Side-chain swaps in a minibinder against a Bet v I/major latex protein domain

The target is a Bet v I/major latex protein domain-containing protein from the flowering plant group Pentapetalae. Its site is formed mainly by two helical stretches and an adjoining loop, where methionine, aromatic and small residues lie among several lysines.

Target sequence: MADSSIARLEAQVEIKADVEKYYGFFRNNMHRLVQMFPKNIKSFQIQEGDEVRAGCLTHWKYDLGTPMTAKIKIEDIDDGDMSITFNVIQGDVLRIYKSFKAKIQVLEVHKGAGSVEWTLEFEKANVNAPDPEEYVDFAVKMSKGLDAYLCKN

Starting minibinder, 87 residues: SSPRLRQFRAIREEFRERVERGGQTPDAVFDFLLDNADVIADYVDGFDIFVILDIVNSPDLEGKMAEFLDVLEAALAQAEIDEAAAN

Computed backbone of the complex, before any changes:
């Protein structure tokens, strides 16, 4: 019996930037999303201190079609796998989904070529809830923009 | 006028001065636009990192800056009209 209330959407983006530098952005420079995507990310704040760490709480204001806020826990960081898991623990999106997590994983495919994999895991609050396509679309846009940004710098 | 509009006016004026002065480097223009992106985005539709990179990675930096100045001027003119209509 395969009964799962958790649904998943995935996206993969090829990147040309150095994979360690790319992953380092999410570890050290996530605040710059406000500057890079000011229409979509209106604010980002780490609740305590100025570093992303496993277990820390972050506060977001964003707009992927409608202005929203979220408190997101950095649930897991695996520097060896170059992955970070974001768990929405409060926010407007939780009126649509009982649970909502995103995971980024950065991979080196071969010398000079990398890949970013985004995974959204969510449980719909009711049968009529849509798939979170705008979140996937923005993850792709952000990944491509960050790649271009890091290739310039 | 609103504080945001005053900020936008100042940004357009500084950018105009940079266009007139010439001799701008890609890095200087990049930093200016990135640092002011939140305010610019309130008045210029679709403004994000892709727009900035299109300007600063161009082999014709001065031409792209002049083009973007036209965009800023149009957006400011519209913002001034909208504010006047709100009174």
């Amino acid at each position: 019996m395969a009964d799962s209330s958790i649904a998943r959407l995935e996206a993969q983006v090829e990147i040309k930037a150095d994979v360690e530098k790319y992953y380092g952005f999410f570890r050290n420079n996530m605040h710059r999303l406000v500057q890079m995507f000011p229409k979509n990310i209106k604010s980002f704040q780490i609740q305590e201190g100025d570093e992303v760490r496993a277990g820390c709480l972050t506060h977001w204001k964003y707009d992927l079609g409608t202005p929203m806020t979220a408190k997101i826990k950095i649930e897991d960081i695996d520097d060896g796998d170059m992955s970070i898991t974001f768990n929405v623990i409060q926010g407007d999106v939780l009126r649509i989904y009982k649970s909502f997590k995103a995971k980024i994983q950065v991979l080196e495919v071969h010398k000079g070529a990398g890949s970013v994999e985004w995974t959204l895991e969510f449980e719909k609050a009711n049968v009529n809830a849509p798939d979170p396509e705008e979140y996937v679309d923005f993850a792709v846009k952000m990944s491509k923009g960050l790649d271009a940004y890091l290739c310039k710098n | 006028s609103s504080p945001r509009l005053r900020q936008f006016r100042a940004i357009r004026e500084e950018f105009r001065e940079r266009v007139e002065r010439g001799g701008q480097t890609p890095d200087a223009v990049f930093d200016f636009l990135l640092d002011n992106a939140d305010v610019i985005a309130d008045y210029v539709d679709g403004f994000d990192i892709f727009v900035i990179l299109d300007i600063v990675n161009s082999p014709d930096l001065e031409g792209k800056m002049a083009e973007f100045l036209d965009v800023l001027e149009a957006a400011l003119a519209q913002a001034e009209i909208d504010e006047a209509a709100a009174n």

Every structure and outcome here comes from a computed assessment of the interface, with nothing measured. The binder meets the site with helix 2, helix 3 and the loop between them. Each candidate makes one swap in the working design, meaning the best design so far.

The first candidate is D48W. The binder's Asp48, in the loop before helix 3, rests against target Phe37 and forms a salt bridge with target Lys141. Should the binder carry D48W, its predicted affinity falls sharply. No reliable bound arrangement emerges, so the start remains the working design. Tryptophan removes the charge and adds bulk, and either could be responsible.

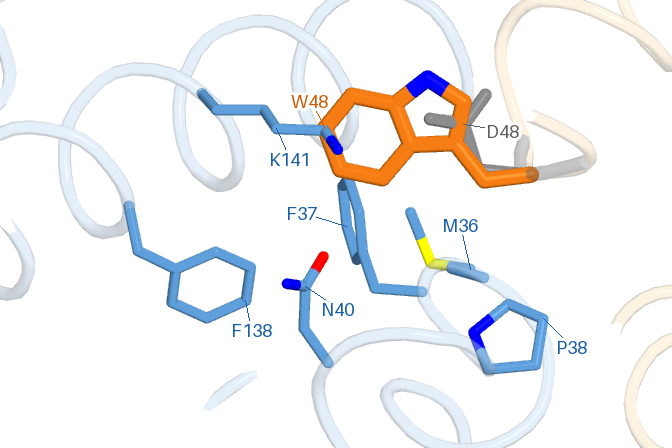
D48W, laid onto the starting design's pose near target Phe37 and Lys141, with the old side chain gray, the new one orange and target residues blue. Only one of the repeated predictions is pictured each time, with dashes for its possible hydrogen bonds; the text follows the consensus of the predictions, so the two can differ.

I49M changes helix 3, where the binder's Ile49 sits among target Met36, Phe37, Gly145 and Tyr149 and makes a backbone-to-backbone hydrogen bond with Met36. The predicted outcome for engagement of the target is a large loss. The binder cannot be placed with confidence, and the swap is dropped. Methionine is also hydrophobic, so isoleucine's compact, branched shape probably matters.

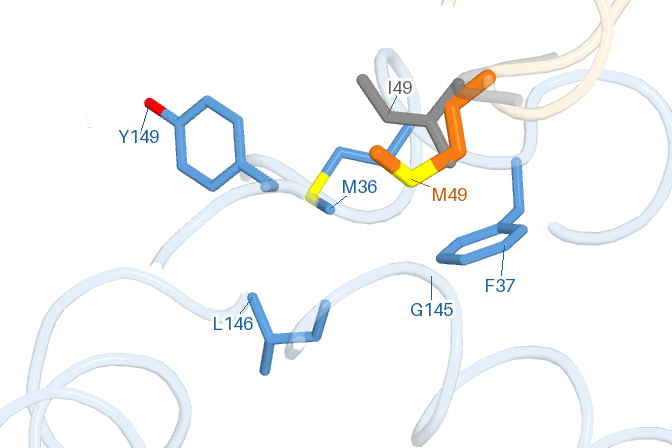
I49M among target Met36, Phe37, Gly145 and Tyr149.

D48I returns to the aspartate that contacts target Phe37 and Lys141. According to the prediction, this variant binds far worse than the working design. Its placement is uncertain, and Asp48 stays. Isoleucine is much smaller than tryptophan, which makes the missing charge a likelier explanation than bulk alone.

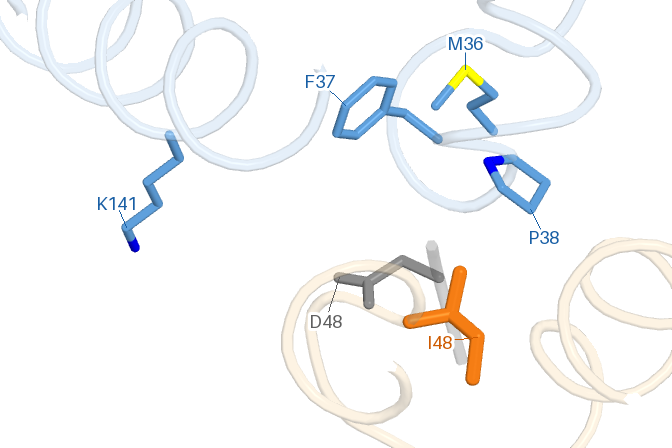
D48I beside target Phe37 and Lys141.

F50L alters the helix 3 phenylalanine that lies against target Lys141, Lys144 and Gly145. Here is the call: predicted binding is far down. There is no dependable pose to inspect, and Phe50 is retained. A flat ring can cover the surface over a glycine and the hydrocarbon stems of lysines, which the smaller, branched leucine may do poorly.

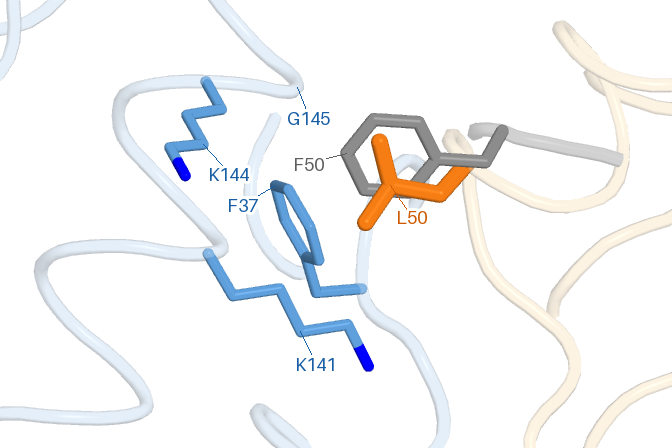
F50L beside target Lys141, Lys144 and Gly145.

D48A trims the aspartate at target Phe37 and Lys141 to a methyl group. Relative to the working design, it makes the modelled interaction much weaker. The complex is poorly defined, and the swap is discarded. Alanine is unlikely to crowd anything, so this points again to the lost carboxylate.

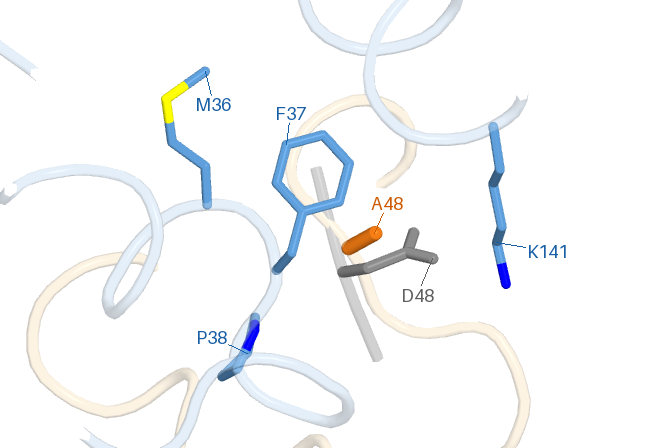
D48A near target Phe37 and Lys141.

F50D puts an acid in place of the ring touching target Lys141, Lys144 and Gly145. Should the binder carry it, affinity is expected to drop steeply. No convincing pose results, and the working design stands. An acid near lysines sounds attractive, but any charge pairing apparently cannot replace the ring's broad nonpolar surface.

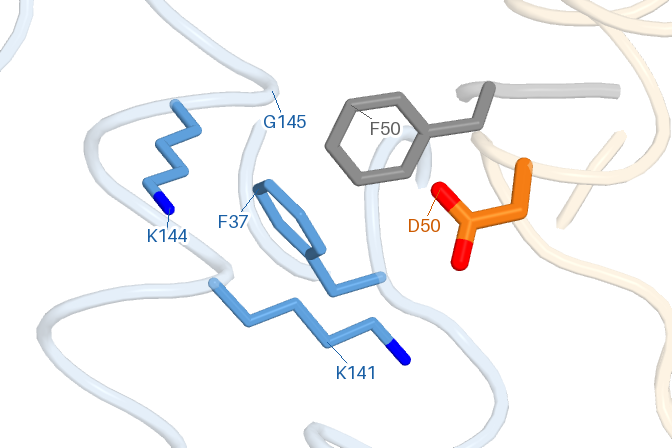
F50D with target Lys141, Lys144 and Gly145.

L34K moves to helix 2, where the binder's Leu34 leans on target Gln35. The computed outcome for engagement is a loss, though a milder one than those above, and Leu34 stays. Lysine still touches Gln35, so the contacts do not explain the drop. Possibly a flexible, positive side chain is less suited than leucine to an already lysine-rich site.

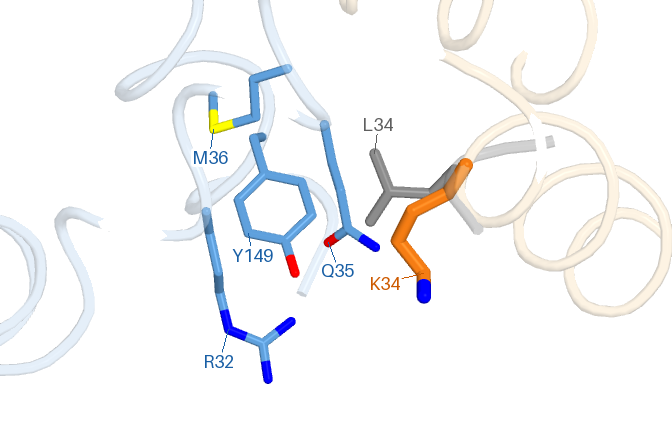
L34K near target Arg32, Gln35, Met36 and Tyr149.

I49F places an aromatic ring where isoleucine meets target Met36, Phe37, Gly145 and Tyr149. According to the prediction, the variant binds much worse than the working design. It has no trustworthy position on the target and is set aside. The likely trouble is fitting a wide, rigid ring into a space that suits isoleucine.

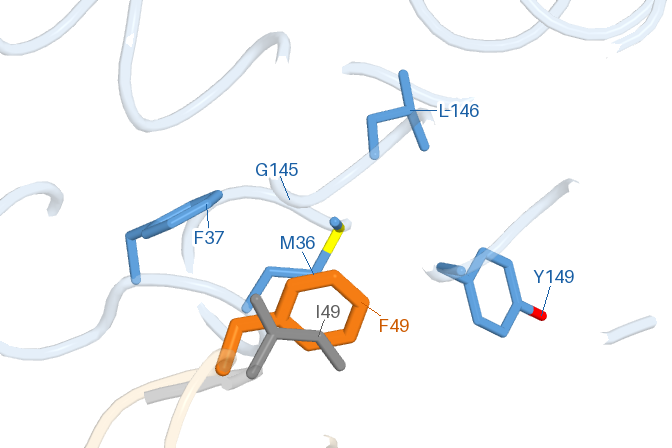
I49F among target Met36, Phe37, Gly145 and Tyr149.

F50E tries a longer acid in place of the phenylalanine on target Lys141, Lys144 and Gly145. The computed call is that binding is sharply down. The binder's placement is again unresolved, and Phe50 remains. Glutamate reaches farther than aspartate, but presumably leaves the same packing surface uncovered.

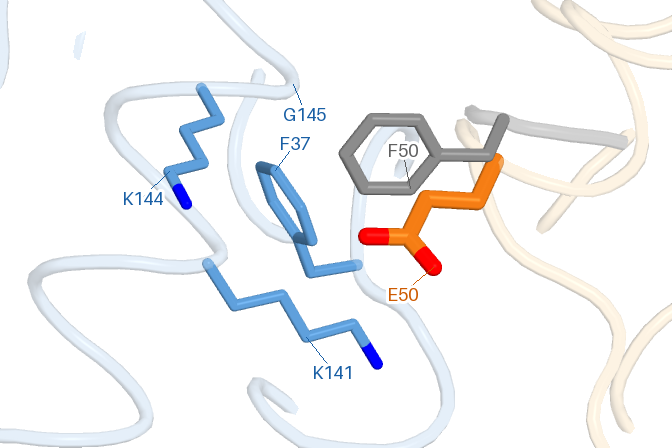
F50E beside target Lys141, Lys144 and Gly145.

I49W puts tryptophan at the isoleucine's position against target Met36, Phe37, Gly145 and Tyr149. Relative to the working design, the predicted interaction is far weaker. No credible complex is obtained, so the swap is left behind. Together with methionine and phenylalanine, this suggests a spot that selects for shape more than for hydrophobic bulk.

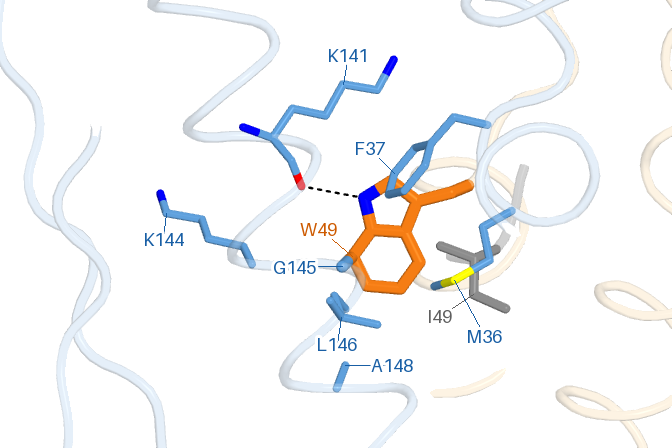
I49W near target Met36, Phe37, Gly145 and Ala148.

D48F replaces the aspartate that touches target Phe37 and pairs with Lys141. With this swap in the binder, predicted affinity falls a long way. The pose is too uncertain to show any stacking with Phe37, and Asp48 is kept. Small, branched and aromatic replacements all fare badly, consistent with a need for the salt bridge.

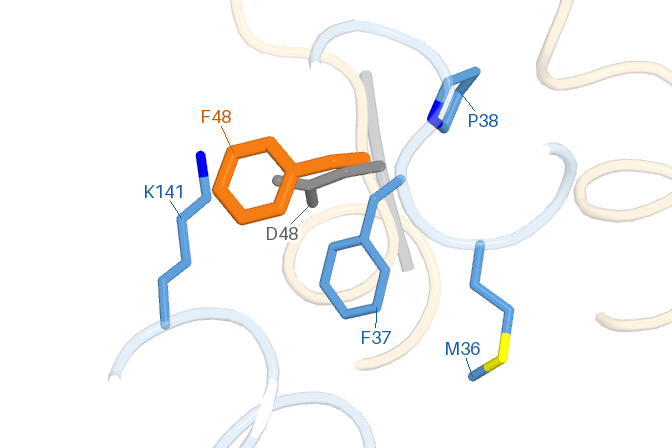
D48F beside target Phe37 and Lys141.

A37S adds a hydroxyl to the binder's Ala37, which sits in helix 2 against target Gln35. The predicted outcome for engagement is a large improvement, and this candidate becomes the working design. Ser37 makes a hydrogen bond to the backbone of Gln35. Serine probably fits much the same space as alanine while adding a directional bond that helps hold helix 2 in place.

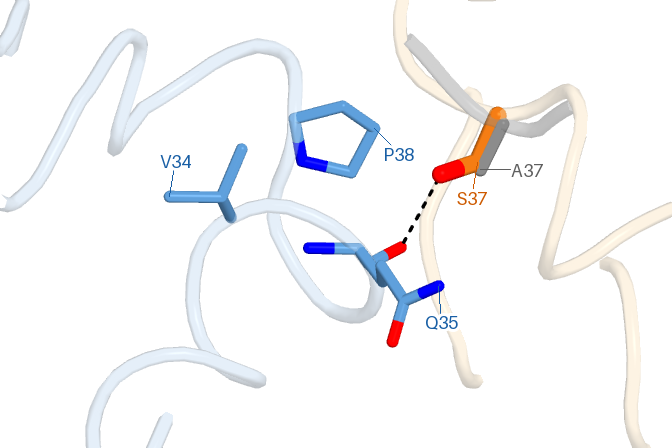
A37S with target Val34, Gln35 and Pro38.

With Ser37 in place, D38W changes the next helix 2 residue, Asp38, which only grazes the target's Pro38. According to the prediction, the variant binds about as well as the working design, so it is not adopted. Tryptophan also just brushes the proline. Its extra surface seems to find nothing useful to cover.

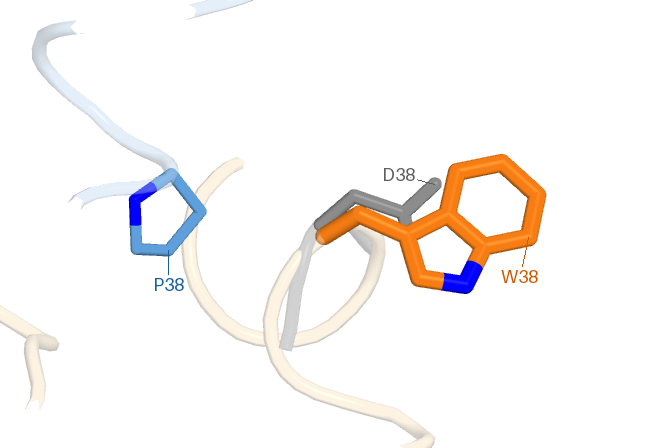
D38W beside target Pro38.

I49F is now tried in the Ser37 design, where Ile49 still contacts target Met36, Phe37, Gly145 and Tyr149. Here the call is that predicted binding is far down, and Ile49 stays. This time the contacts can be read. Phe49 keeps the backbone hydrogen bond to Met36 and the packing with Met36, Gly145 and Tyr149, but loses Phe37, while the binder's Leu53 loses its contact with target Lys152. The ring may be nudging helix 3 out of position, so that a local misfit costs packing a turn away.

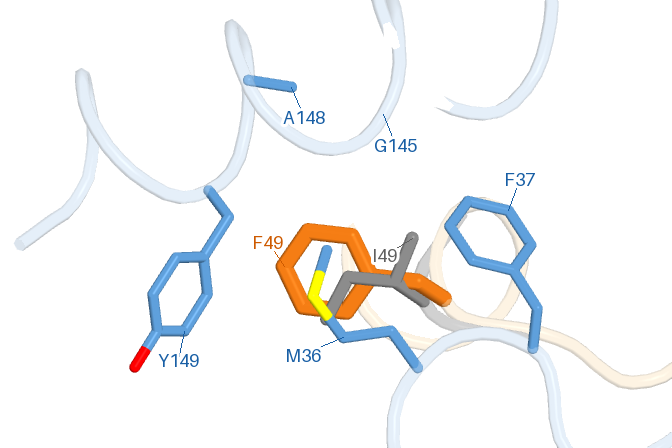
I49F among target Met36, Phe37, Gly145, Ala148 and Tyr149.

D38Q offers a neutral amide in place of the aspartate that skims target Pro38. Relative to the working design, it makes the predicted interaction stronger, and A37S/D38Q is carried forward. Gln38 now lies against target Val34. Since tryptophan also removes the charge and brings no gain, the benefit more likely comes from a slender, flexible side chain reaching that valine.

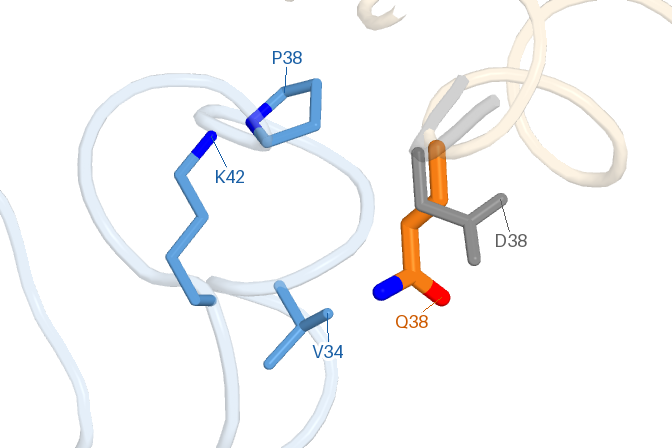
D38Q near target Val34, Pro38 and Lys42.

V56D changes a helix 3 valine that has only marginal contact with target Lys152. Should the binder carry it, affinity is expected to hold roughly steady, so Val56 stays. Asp56 does form a salt bridge with Lys152. At the edge of an interface, such a pair may do little more than repay the cost of displacing water and restraining the lysine.

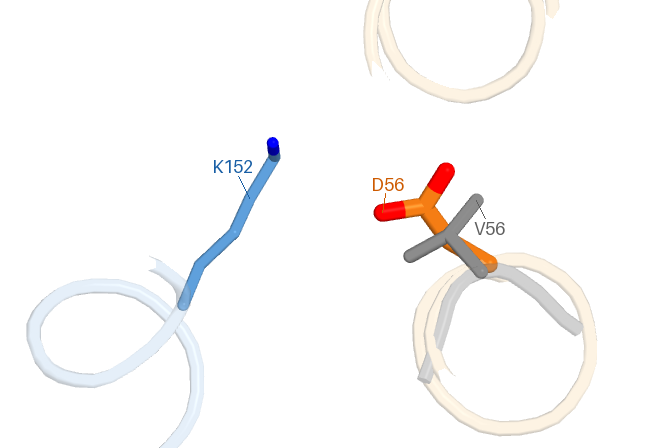
V56D beside target Lys152.

N57D changes the neighbouring helix 3 asparagine, which also scarcely reaches target Lys152. The modelled outcome for engagement is essentially no change, and the swap is not kept. Asp57 rests against the lysine without forming a salt bridge. That contact is probably too peripheral to count for much.

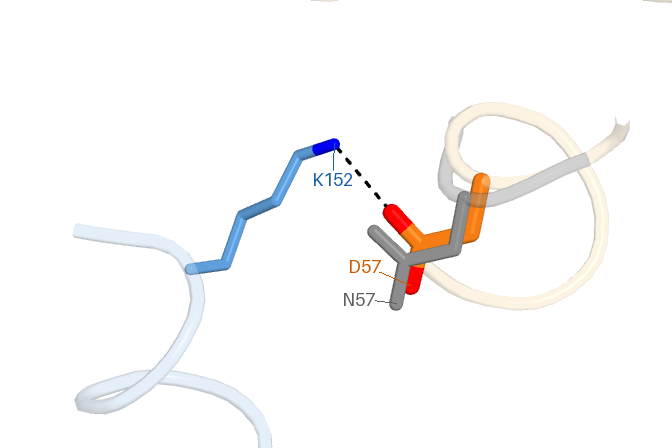
N57D beside target Lys152.

F50W enlarges the ring lying on target Lys141, Lys144 and Gly145. According to the prediction, this variant binds far worse than the working design, which keeps Phe50. Trp50 touches Lys144 and Gly145 and picks up target Ala148, but no longer covers Lys141. With leucine and both acids also faring poorly, the position appears to need phenylalanine's particular size and shape.

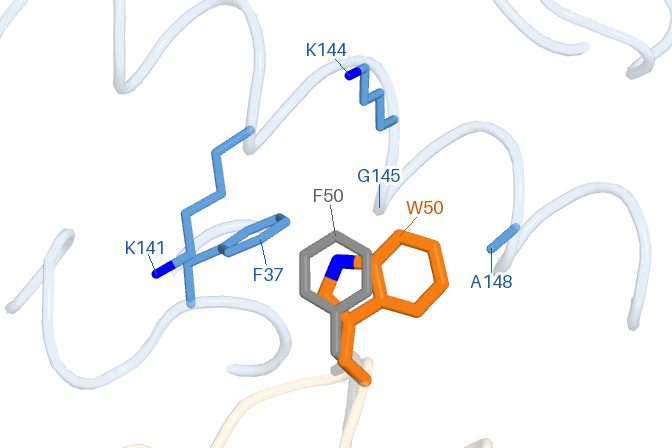
F50W with target Lys141, Lys144, Gly145 and Ala148.

E17R reverses the charge of the binder's Glu17, a helix 1 residue with no consistent target contact. The call is that predicted binding is about flat, and Glu17 stays. Arginine makes no lasting contact either, presumably because the position is too far from the site.

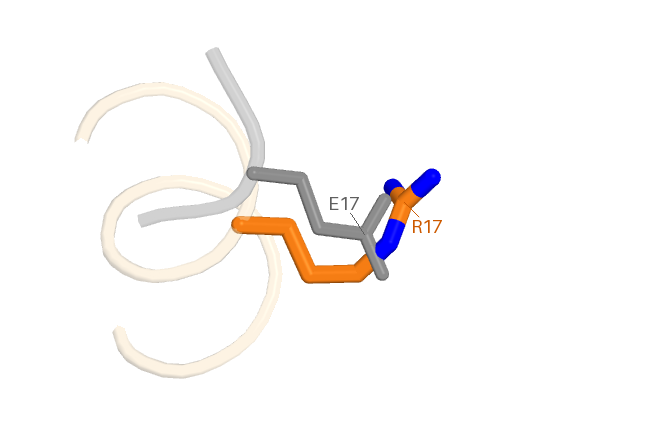
E17R, with no target residue close enough to be drawn.

The best design overall is A37S/D38Q, which ranks far above the start and has a confidently predicted interface.

Its sequence: SSPRLRQFRAIREEFRERVERGGQTPDAVFDFLLDNSQVIADYVDGFDIFVILDIVNSPDLEGKMAEFLDVLEAALAQAEIDEAAAN

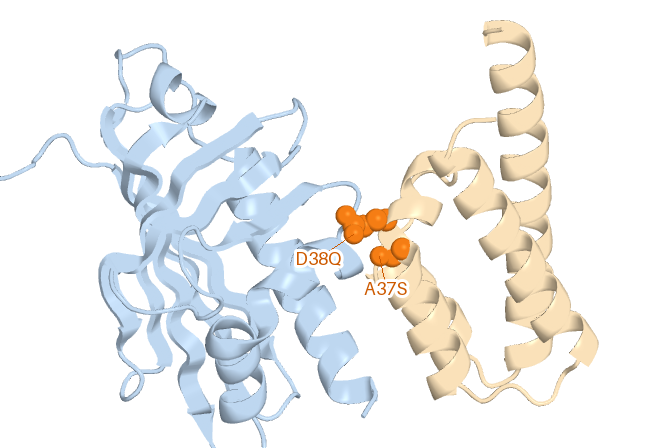
The whole final complex, with the target pale blue, the binder pale orange and the side chains changed by A37S/D38Q as orange spheres.

For this target, the predictions favor a closely fitted core at binder positions 48 to 50. Position 48 wants aspartate, paired with target Lys141 and resting on Phe37. Position 49 wants isoleucine, fitted among target Met36, Phe37, Gly145 and Tyr149 with its backbone bonded to Met36. Position 50 wants phenylalanine across target Lys141, Lys144 and Gly145.

Along helix 2, they favor leucine over lysine at 34, a small hydrogen-bonding serine at 37 for the backbone of target Gln35, and glutamine at 38 to reach target Val34. In the final model, the binder's Phe30 also lies against target Tyr149 and Lys152, its Ala41 against Pro38, and its Leu53 against Ala148 and Lys152, while its Asp27 pairs with Lys152. No candidate tests those supporting positions.

The predictions argue against nonpolar replacements at 48, longer or bulkier side chains at 49, and leucine, acids or tryptophan at 50. Acids at 56 or 57 and a charge reversal at distant position 17 offer no clear benefit. The computed gains come from leaving the core intact and giving helix 2 modest polar side chains that meet the target at Val34 and Gln35.